Researcher: The target is an ArsR family transcriptional regulator from Thermoprotei, possibly just one domain of it: MSVVEERMRRLEEVLRLILDKLERIERLLLAVDAESAEVIKLASKFTLLLSLPASRALDLANRAVNIFRLHGGMDEVSKAIIEALVVKDEVTISELTRLVRLVRGSASRRIVTERIRRLEKMGLVITERRGNRVLVKLRV

The starting design is a 66-residue minibinder: SLDEAIEEKLEEMDDYEIEFDEYYKKWKESGTEEAKQELMRNAKEEIKFRLEFQQMLLKEKRKLKQ

Folding the sequences together gives this model.
């Protein structure tokens, strides 16, 4: 095993330990404040998948969870869209689809586009045509 | 060194876990709003620390992939 491979293995080991301990706190906090537990889970996802600084990840996770609480009944694709838009101010539908796939594992552009229309009817997002592209951002 | 920084943060993480468990026990025993707020304040500090530690490690991991 090379020096680089050994260093990589160590970093991944410590990252897994941090994740396990965050999951423990999340589980314990469910009994105390379920909203805070959801924020922790989402902030960890933002840090891991989107490389956000911790303080920003927490702030943006709070914003997303507030939206979910106030607008119940969102499916997982719609939640992933909101999560992506909280992190990025304005994105094309193509970029949004890539972010949703990153967060959820799978999503078609067609499904993402349909959910954007639904979110726009709810007043949660704005779409703007710019040439051959459609840009999406949070309304609120 | 990086190895020394990691070990120091692991020790700090253990300290936060002990503190969280103490605040959690106090809240479980009392059930008061004051104990809840203290627990959540402490938890927020610990979570921020762990996410910062996580971010440091992700940056180092990214350097190794280059």

How does it sit?

Modeller: All structures and binding outcomes here are a computer model's predictions about the interface, not measurements. The binder lays two helices against a largely helical target. On its first helix, Glu7, Glu17 and Asp21 form salt bridges with the target's Arg10, Lys21 and Arg24, while Phe20, Tyr24 and Trp27 cover the target's hydrophobic stretch from Ile25 to Val32. On its second, Ile47, Leu51, Phe53, Gln54, Leu57 and Leu58 meet a broad nonpolar surface that includes target Val14, Leu15, Ile18, Leu22 and Leu48. Each new design edits the best design so far, and edits carry forward only if they improve on it.

Researcher: What does L10R+Y24R+E46D+R50S do?

Modeller: Predicted binding stays about the same. The binder's Asp46 and Ser50 gain a salt bridge and a hydrogen bond to target Lys21, and its Arg10 rests on target Val14. But the binder's new Arg24 loses target Val32 and sits near the like-charged target Arg24, while salt bridges from binder Glu7 and Glu17 disappear. Gains and losses may cancel.

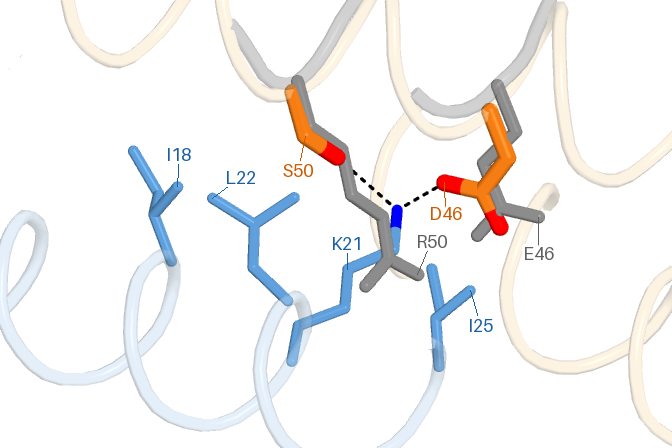
R50S and E46D beside target Ile18, Lys21, Leu22 and Ile25, with old side chains in gray, new ones in orange and target residues in blue. Here and below, any dashes link polar atoms that lie close in one sampled model; the discussion ignores those that don't recur across predictions.

Researcher: And L2W+F20M+R50F+L57V?

Modeller: The calculation has no real preference. The binder's Phe50 covers target Lys21, Leu22 and Ile25 as arginine did, without the hydrogen bond. Its Trp2 and Val57 both reach target Leu11, though Val57 lets go of target Val14, and binder Met20 keeps target Ile25 and Leu28 but not Leu29. Mostly, one nonpolar contact replaces another.

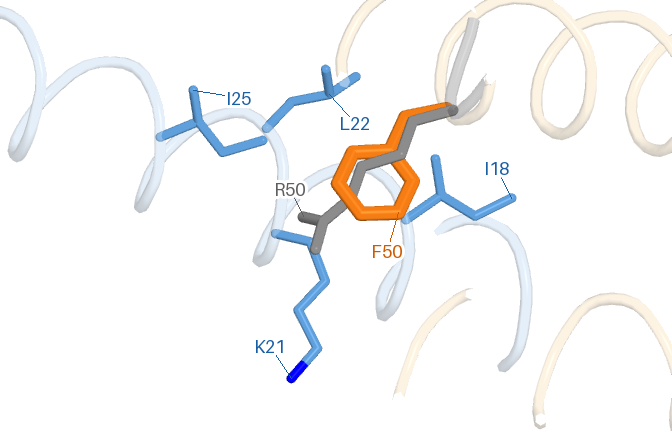
R50F with target Ile18, Lys21, Leu22 and Ile25.

Researcher: What about reversing a charge with E46K?

Modeller: The modelled interface is about as good as before. The binder's Glu46 leans on target Ile25, whereas lysine finds no lasting partner, so that contact seems dispensable.

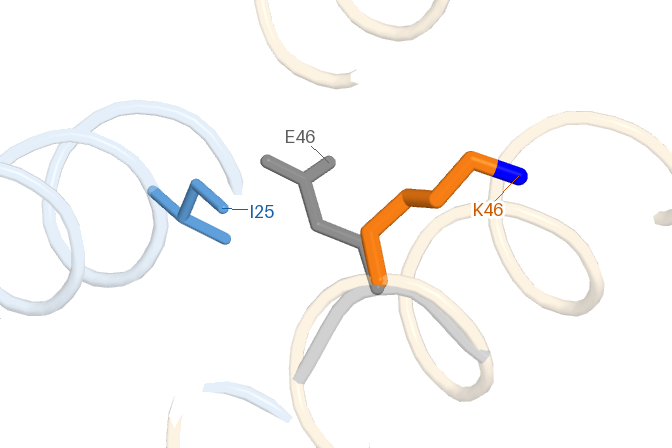
E46K near target Ile25.

Researcher: How does L39F+F53E+E60R+L64F fare?

Modeller: It is predicted to diminish binding sharply. The binder's Phe53 lies against target Val14 and Ile18, but glutamate only grazes Ile18. Its Arg60 also has little hold on target Leu11, although its Phe39 and Phe64 spread over more of the target than the leucines did. Putting a charge in place of a ring on a hydrophobic patch is my main suspect, but the edits come together.

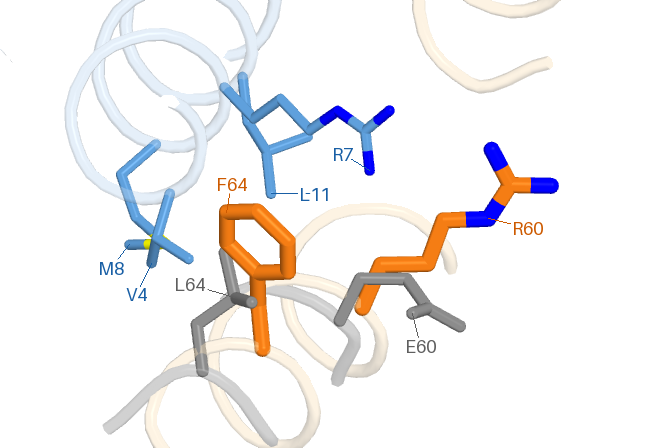
L64F and E60R with target Val4, Arg7, Met8 and Leu11.

Researcher: What happens with F20V+M40Y+A43M+L58F?

Modeller: This design is less likely to bind, by the model. The binder's Val20 no longer reaches target Ile25, Leu28 or Leu29. Binder Met43 moves onto those residues, Tyr40 hydrogen-bonds to target Ser36, and binder Phe58 keeps leucine's partners. Yet the binder's Met13 and Tyr24 also shed contacts, so a short residue at 20 may loosen the first helix.

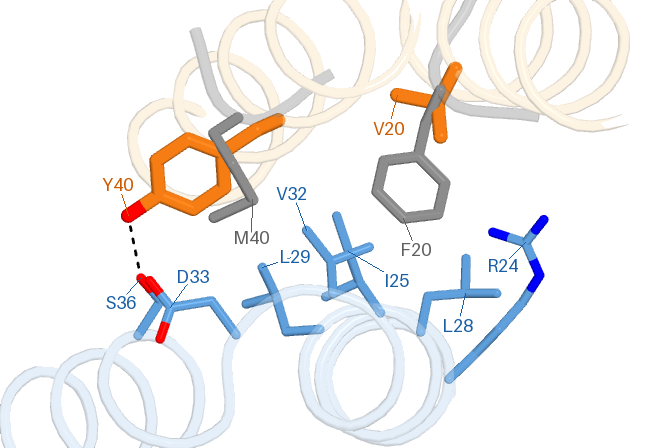
M40Y and F20V with target Ile25, Leu28, Leu29 and Ser36.

Researcher: And E60S alone?

Modeller: It makes little difference to predicted binding. Serine touches target Leu11 as glutamate does, suggesting that the binder needs neither length nor charge here.

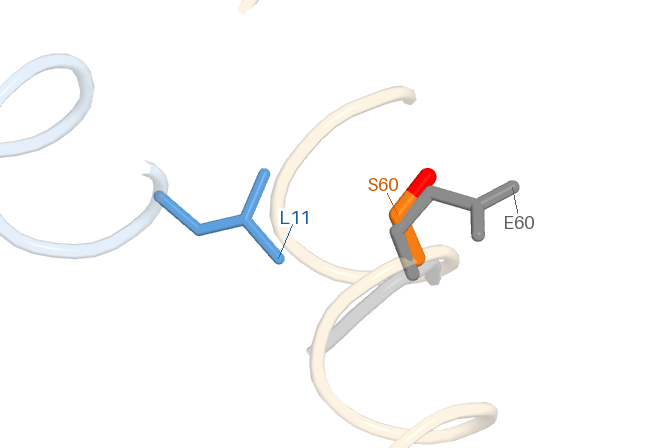
E60S next to target Leu11.

Researcher: What comes of A5E+K44R+I47V+Q54Y?

Modeller: The modelled interface improves, and this becomes the best design so far. The binder's Tyr54 keeps glutamine's contacts with target Leu15, Ile18 and Leu48 and adds Leu19. Binder Val47 retains isoleucine's partners, Arg44 only brushes target Ser36, and Glu5 has no stable contact. A larger, less polar side chain among those leucines is a plausible source of the gain, though Q54Y is not isolated. All four edits carry forward.

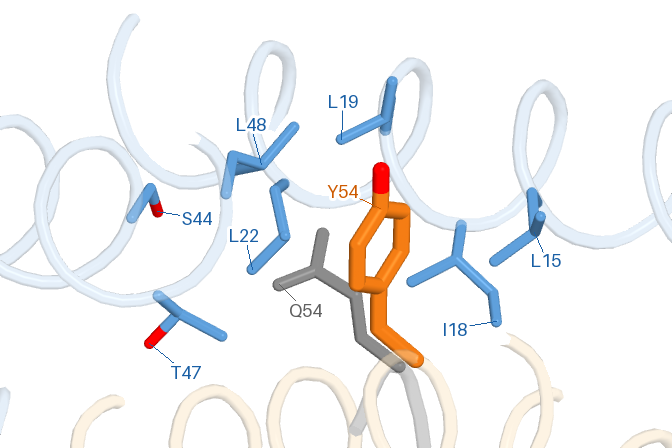
Q54Y among target Leu15, Ile18, Leu19 and Leu48.

Researcher: On that background, what does D3E do?

Modeller: The prediction hardly moves. Either acid at binder position 3 forms a salt bridge with target Arg7, so the extra length appears to add nothing.

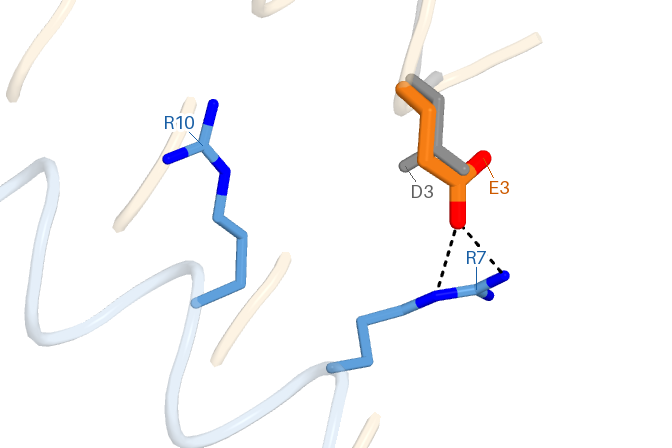
D3E with target Arg7 and Arg10.

Researcher: How about L10F?

Modeller: It is neither favored nor disfavored by the calculation. The binder's Leu10 skims target Val14 and Leu17, and phenylalanine settles against Leu17. Meanwhile binder Glu7 loses its salt bridge to target Arg10, perhaps offsetting the closer packing.

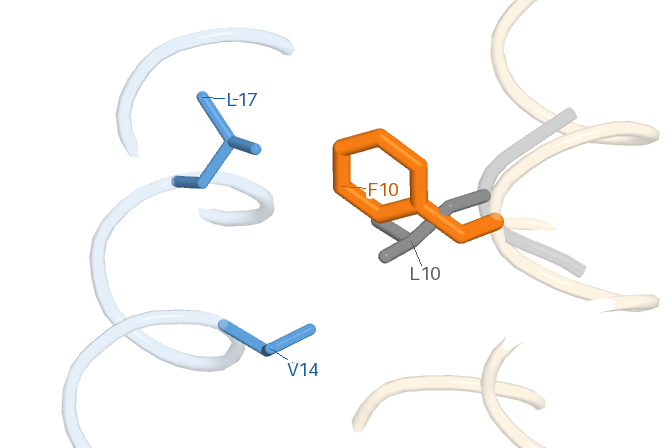
L10F beside target Val14 and Leu17.

Researcher: What about E7A+L51E+Y54M+L58W?

Modeller: That design is predicted to bind far worse. The binder's Leu51 nestles among target Leu22, Ala43, Ser44, Thr47 and Ala54. Glutamate there hydrogen-bonds to Thr47 and the backbone of Ser44 but loses Leu22, and those bonds probably cannot repay the cost of taking a charge out of water. Binder Ala7 also gives up the salt bridge to target Arg10, while binder Met54 and Trp58 keep and extend their nonpolar contacts. I suspect L51E most, without a design that separates it.

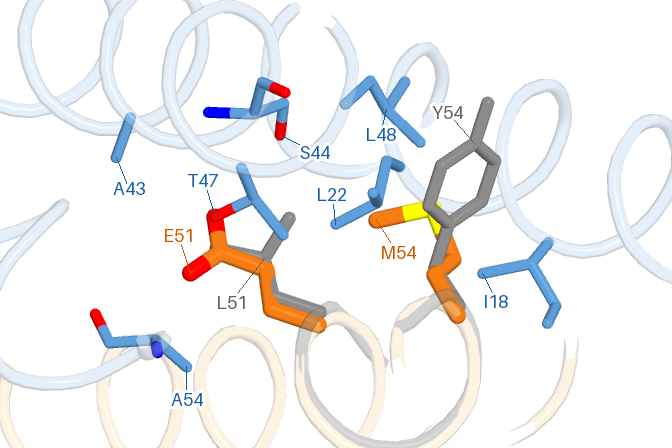
L51E and Y54M with target Ile18, Leu22, Ala43, Ser44, Thr47, Leu48 and Ala54.

Researcher: And R50N by itself?

Modeller: It is predicted to boost binding, so it joins the best design so far. The binder's Arg50 lies along target Lys21, Leu22 and Ile25, hydrogen-bonding to the Lys21 backbone. Asparagine instead tucks against target Ile18 and Leu22, and binder Glu17 now packs against target Lys21 and Arg24. Removing a long, positive side chain beside Lys21 may help. Serine and phenylalanine also remove that charge without a gain, however, so either their accompanying edits mask a benefit or asparagine's particular fit matters.

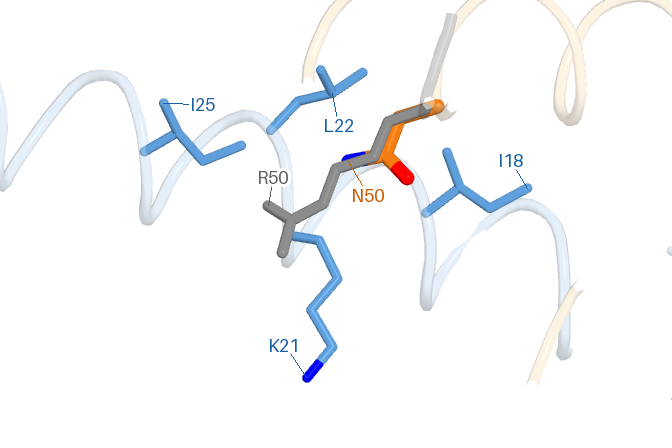
R50N with target Ile18, Lys21, Leu22 and Ile25.

Researcher: What does D3E do with Asn50 in place?

Modeller: Predicted binding is essentially unchanged. This time the binder's Glu3 only grazes target Arg7, so the salt bridge that aspartate makes seems to count for little.

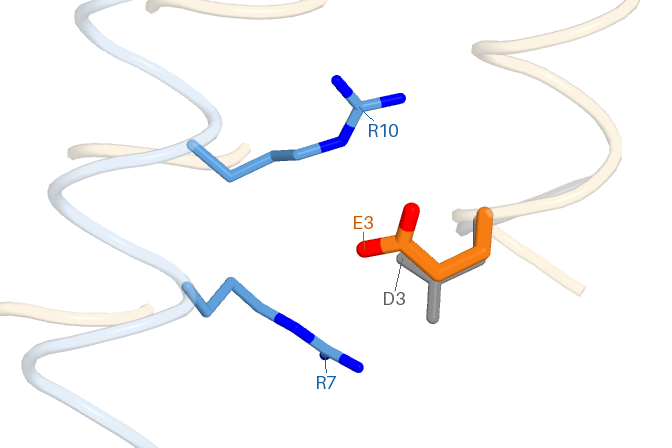
D3E near target Arg7 and Arg10.

Researcher: How does K36Y+L39I+V47I+Y54M compare?

Modeller: It comes out about level in the calculation. The binder's Tyr36 hydrogen-bonds to target Asp33, while its Ile39 loses target Leu29 and its Ile47 loses target Leu22. Binder Met54 still covers target Leu15, Ile18 and Leu19, trading Leu48 for Thr47. That suggests position 54 can do without a ring, and makes Y54M a less likely cause of the steep drop it shares with L51E.

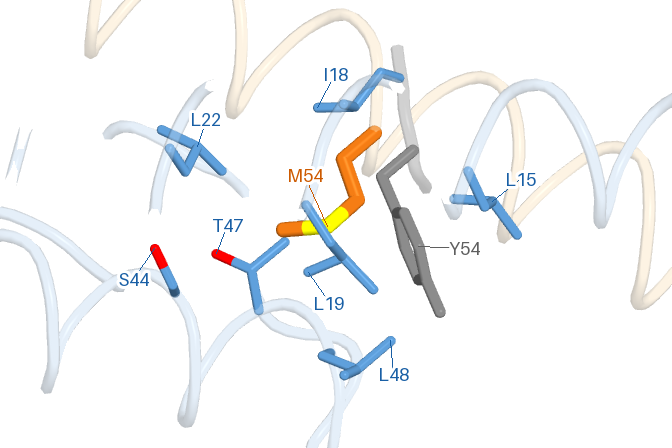
Y54M among target Leu15, Ile18, Leu19, Thr47 and Leu48.

Researcher: What about D21I?

Modeller: The design is about as likely to bind, by the model. The binder's Asp21 pairs with target Arg24, while isoleucine has no consistent contact. Binder Glu17 still bridges to that arginine, which may make the second acid redundant.

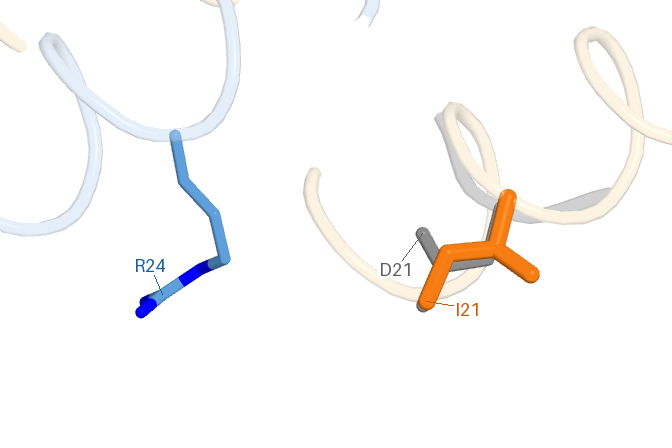
D21I near target Arg24.

Researcher: And L64V?

Modeller: The modelled interface holds steady. The shorter valine keeps target Met8 and loses Arg7, while binder Glu60 closes on target Leu11. This end of the binder seems to tolerate a little less bulk.

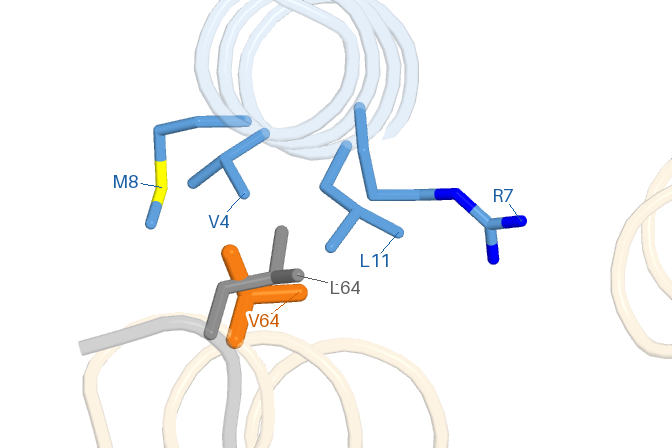
L64V with target Val4, Arg7, Met8 and Leu11.

Researcher: What does E46Q change?

Modeller: Very little in predicted binding. Glutamine rests on target Ile25 just as glutamate does. Together with the lysine result, this suggests that charge at binder position 46 is unimportant.

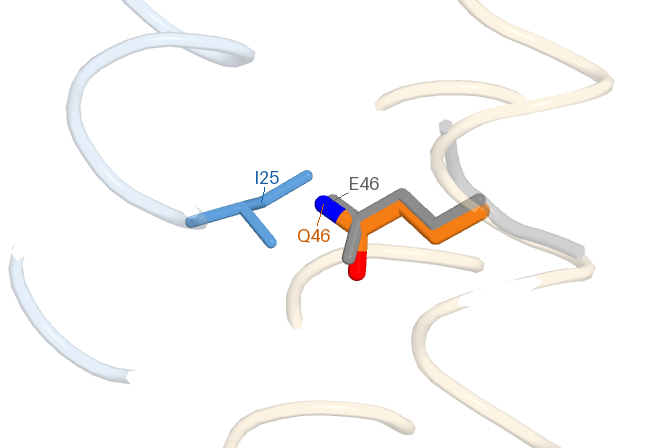
E46Q beside target Ile25.

Researcher: How does M13Y do?

Modeller: It is predicted to bind about equally well. The binder's Met13 touches target Leu17, Ile18 and Lys21. Tyrosine gives up Ile18 and adds a hydrogen bond to the Leu17 backbone, while binder Glu17 loses its salt bridge to target Arg24. It looks like an even exchange.

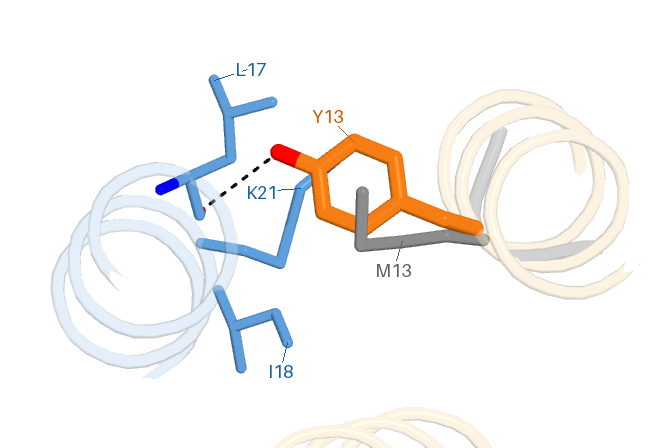
M13Y with target Leu17, Ile18 and Lys21.

Researcher: And E60S on the current background?

Modeller: Again the calculation is indifferent. Both glutamate and serine only skim target Leu11 here, which fits a peripheral role for binder position 60.

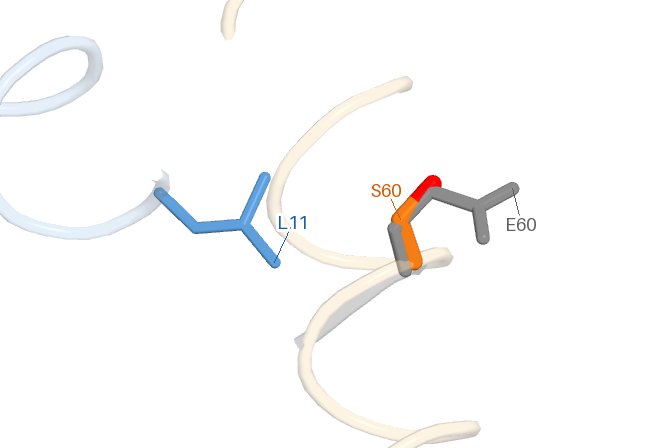
E60S near target Leu11.

Researcher: What happens with D21E+Y24K+M40F+R44G?

Modeller: The modelled interface deteriorates. The binder's Tyr24 covers target Leu28 and Val32, whereas lysine only brushes Leu28, and binder Gly44 nearly loses arginine's contact with target Leu58. Binder Glu21 keeps the salt bridge to target Arg24, and Phe40 adds target Val32 and Asp33. Lost packing may contribute, as may glycine's tendency to destabilize helices. Since an earlier design tolerates arginine at binder position 24, losing that ring is not a sufficient explanation.

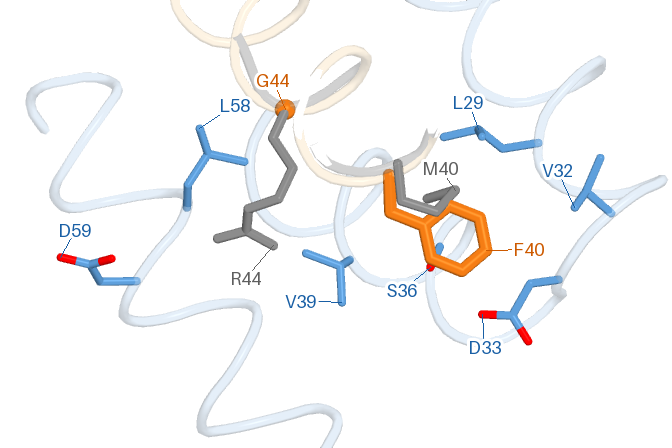
M40F and R44G with target Leu29, Val32, Asp33, Ser36 and Leu58.

Researcher: Which design is best overall?

Modeller: The one carrying A5E+K44R+I47V+R50N+Q54Y, which is predicted to bind better than the start and has a confidently modelled interface: SLDEEIEEKLEEMDDYEIEFDEYYKKWKESGTEEAKQELMRNAREEVKFNLEFYQMLLKEKRKLKQ

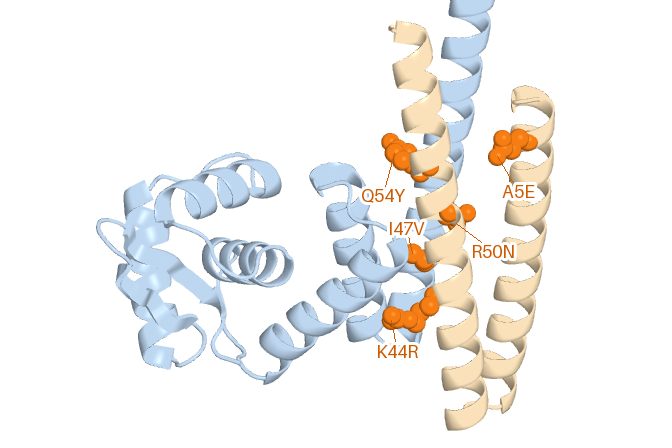
The whole final complex, with the target in pale blue, the binder in pale orange and side chains that differ from the start as orange spheres.

Researcher: So what does this target want from a binder?

Modeller: The predictions favor a well-covered hydrophobic face. On the binder's second helix, that means a small branched residue at 47 against target Ile25 and Ile40, leucine at 51 against target Leu22 and Ala54, phenylalanine at 53 over target Val14 and Ile18, and leucines at 57 and 58 on target Leu15. Binder position 54 suits a large, mostly nonpolar side chain such as tyrosine or methionine that reaches target Leu19. At binder position 50, compact, neutral asparagine is favored over arginine, the only gain traced to a single edit.

On the binder's first helix, the predictions favor phenylalanine or methionine at 20, long enough to reach target Leu28, with Tyr24 and Trp27 covering target Val32 in the best design. Binder acids complement the target's arginines and Lys21, but individual salt bridges appear expendable, and binder positions 3, 10, 21, 46 and 60 tolerate change.

The main thing to avoid is a charge at binder position 51 or 53, since each appears in a design predicted to bind far worse. Valine at 20, glycine at 44 and aromatic residues at 40 or 58 also appear only in disfavored designs. All these warnings rest on combined edits, so the blame is inferred.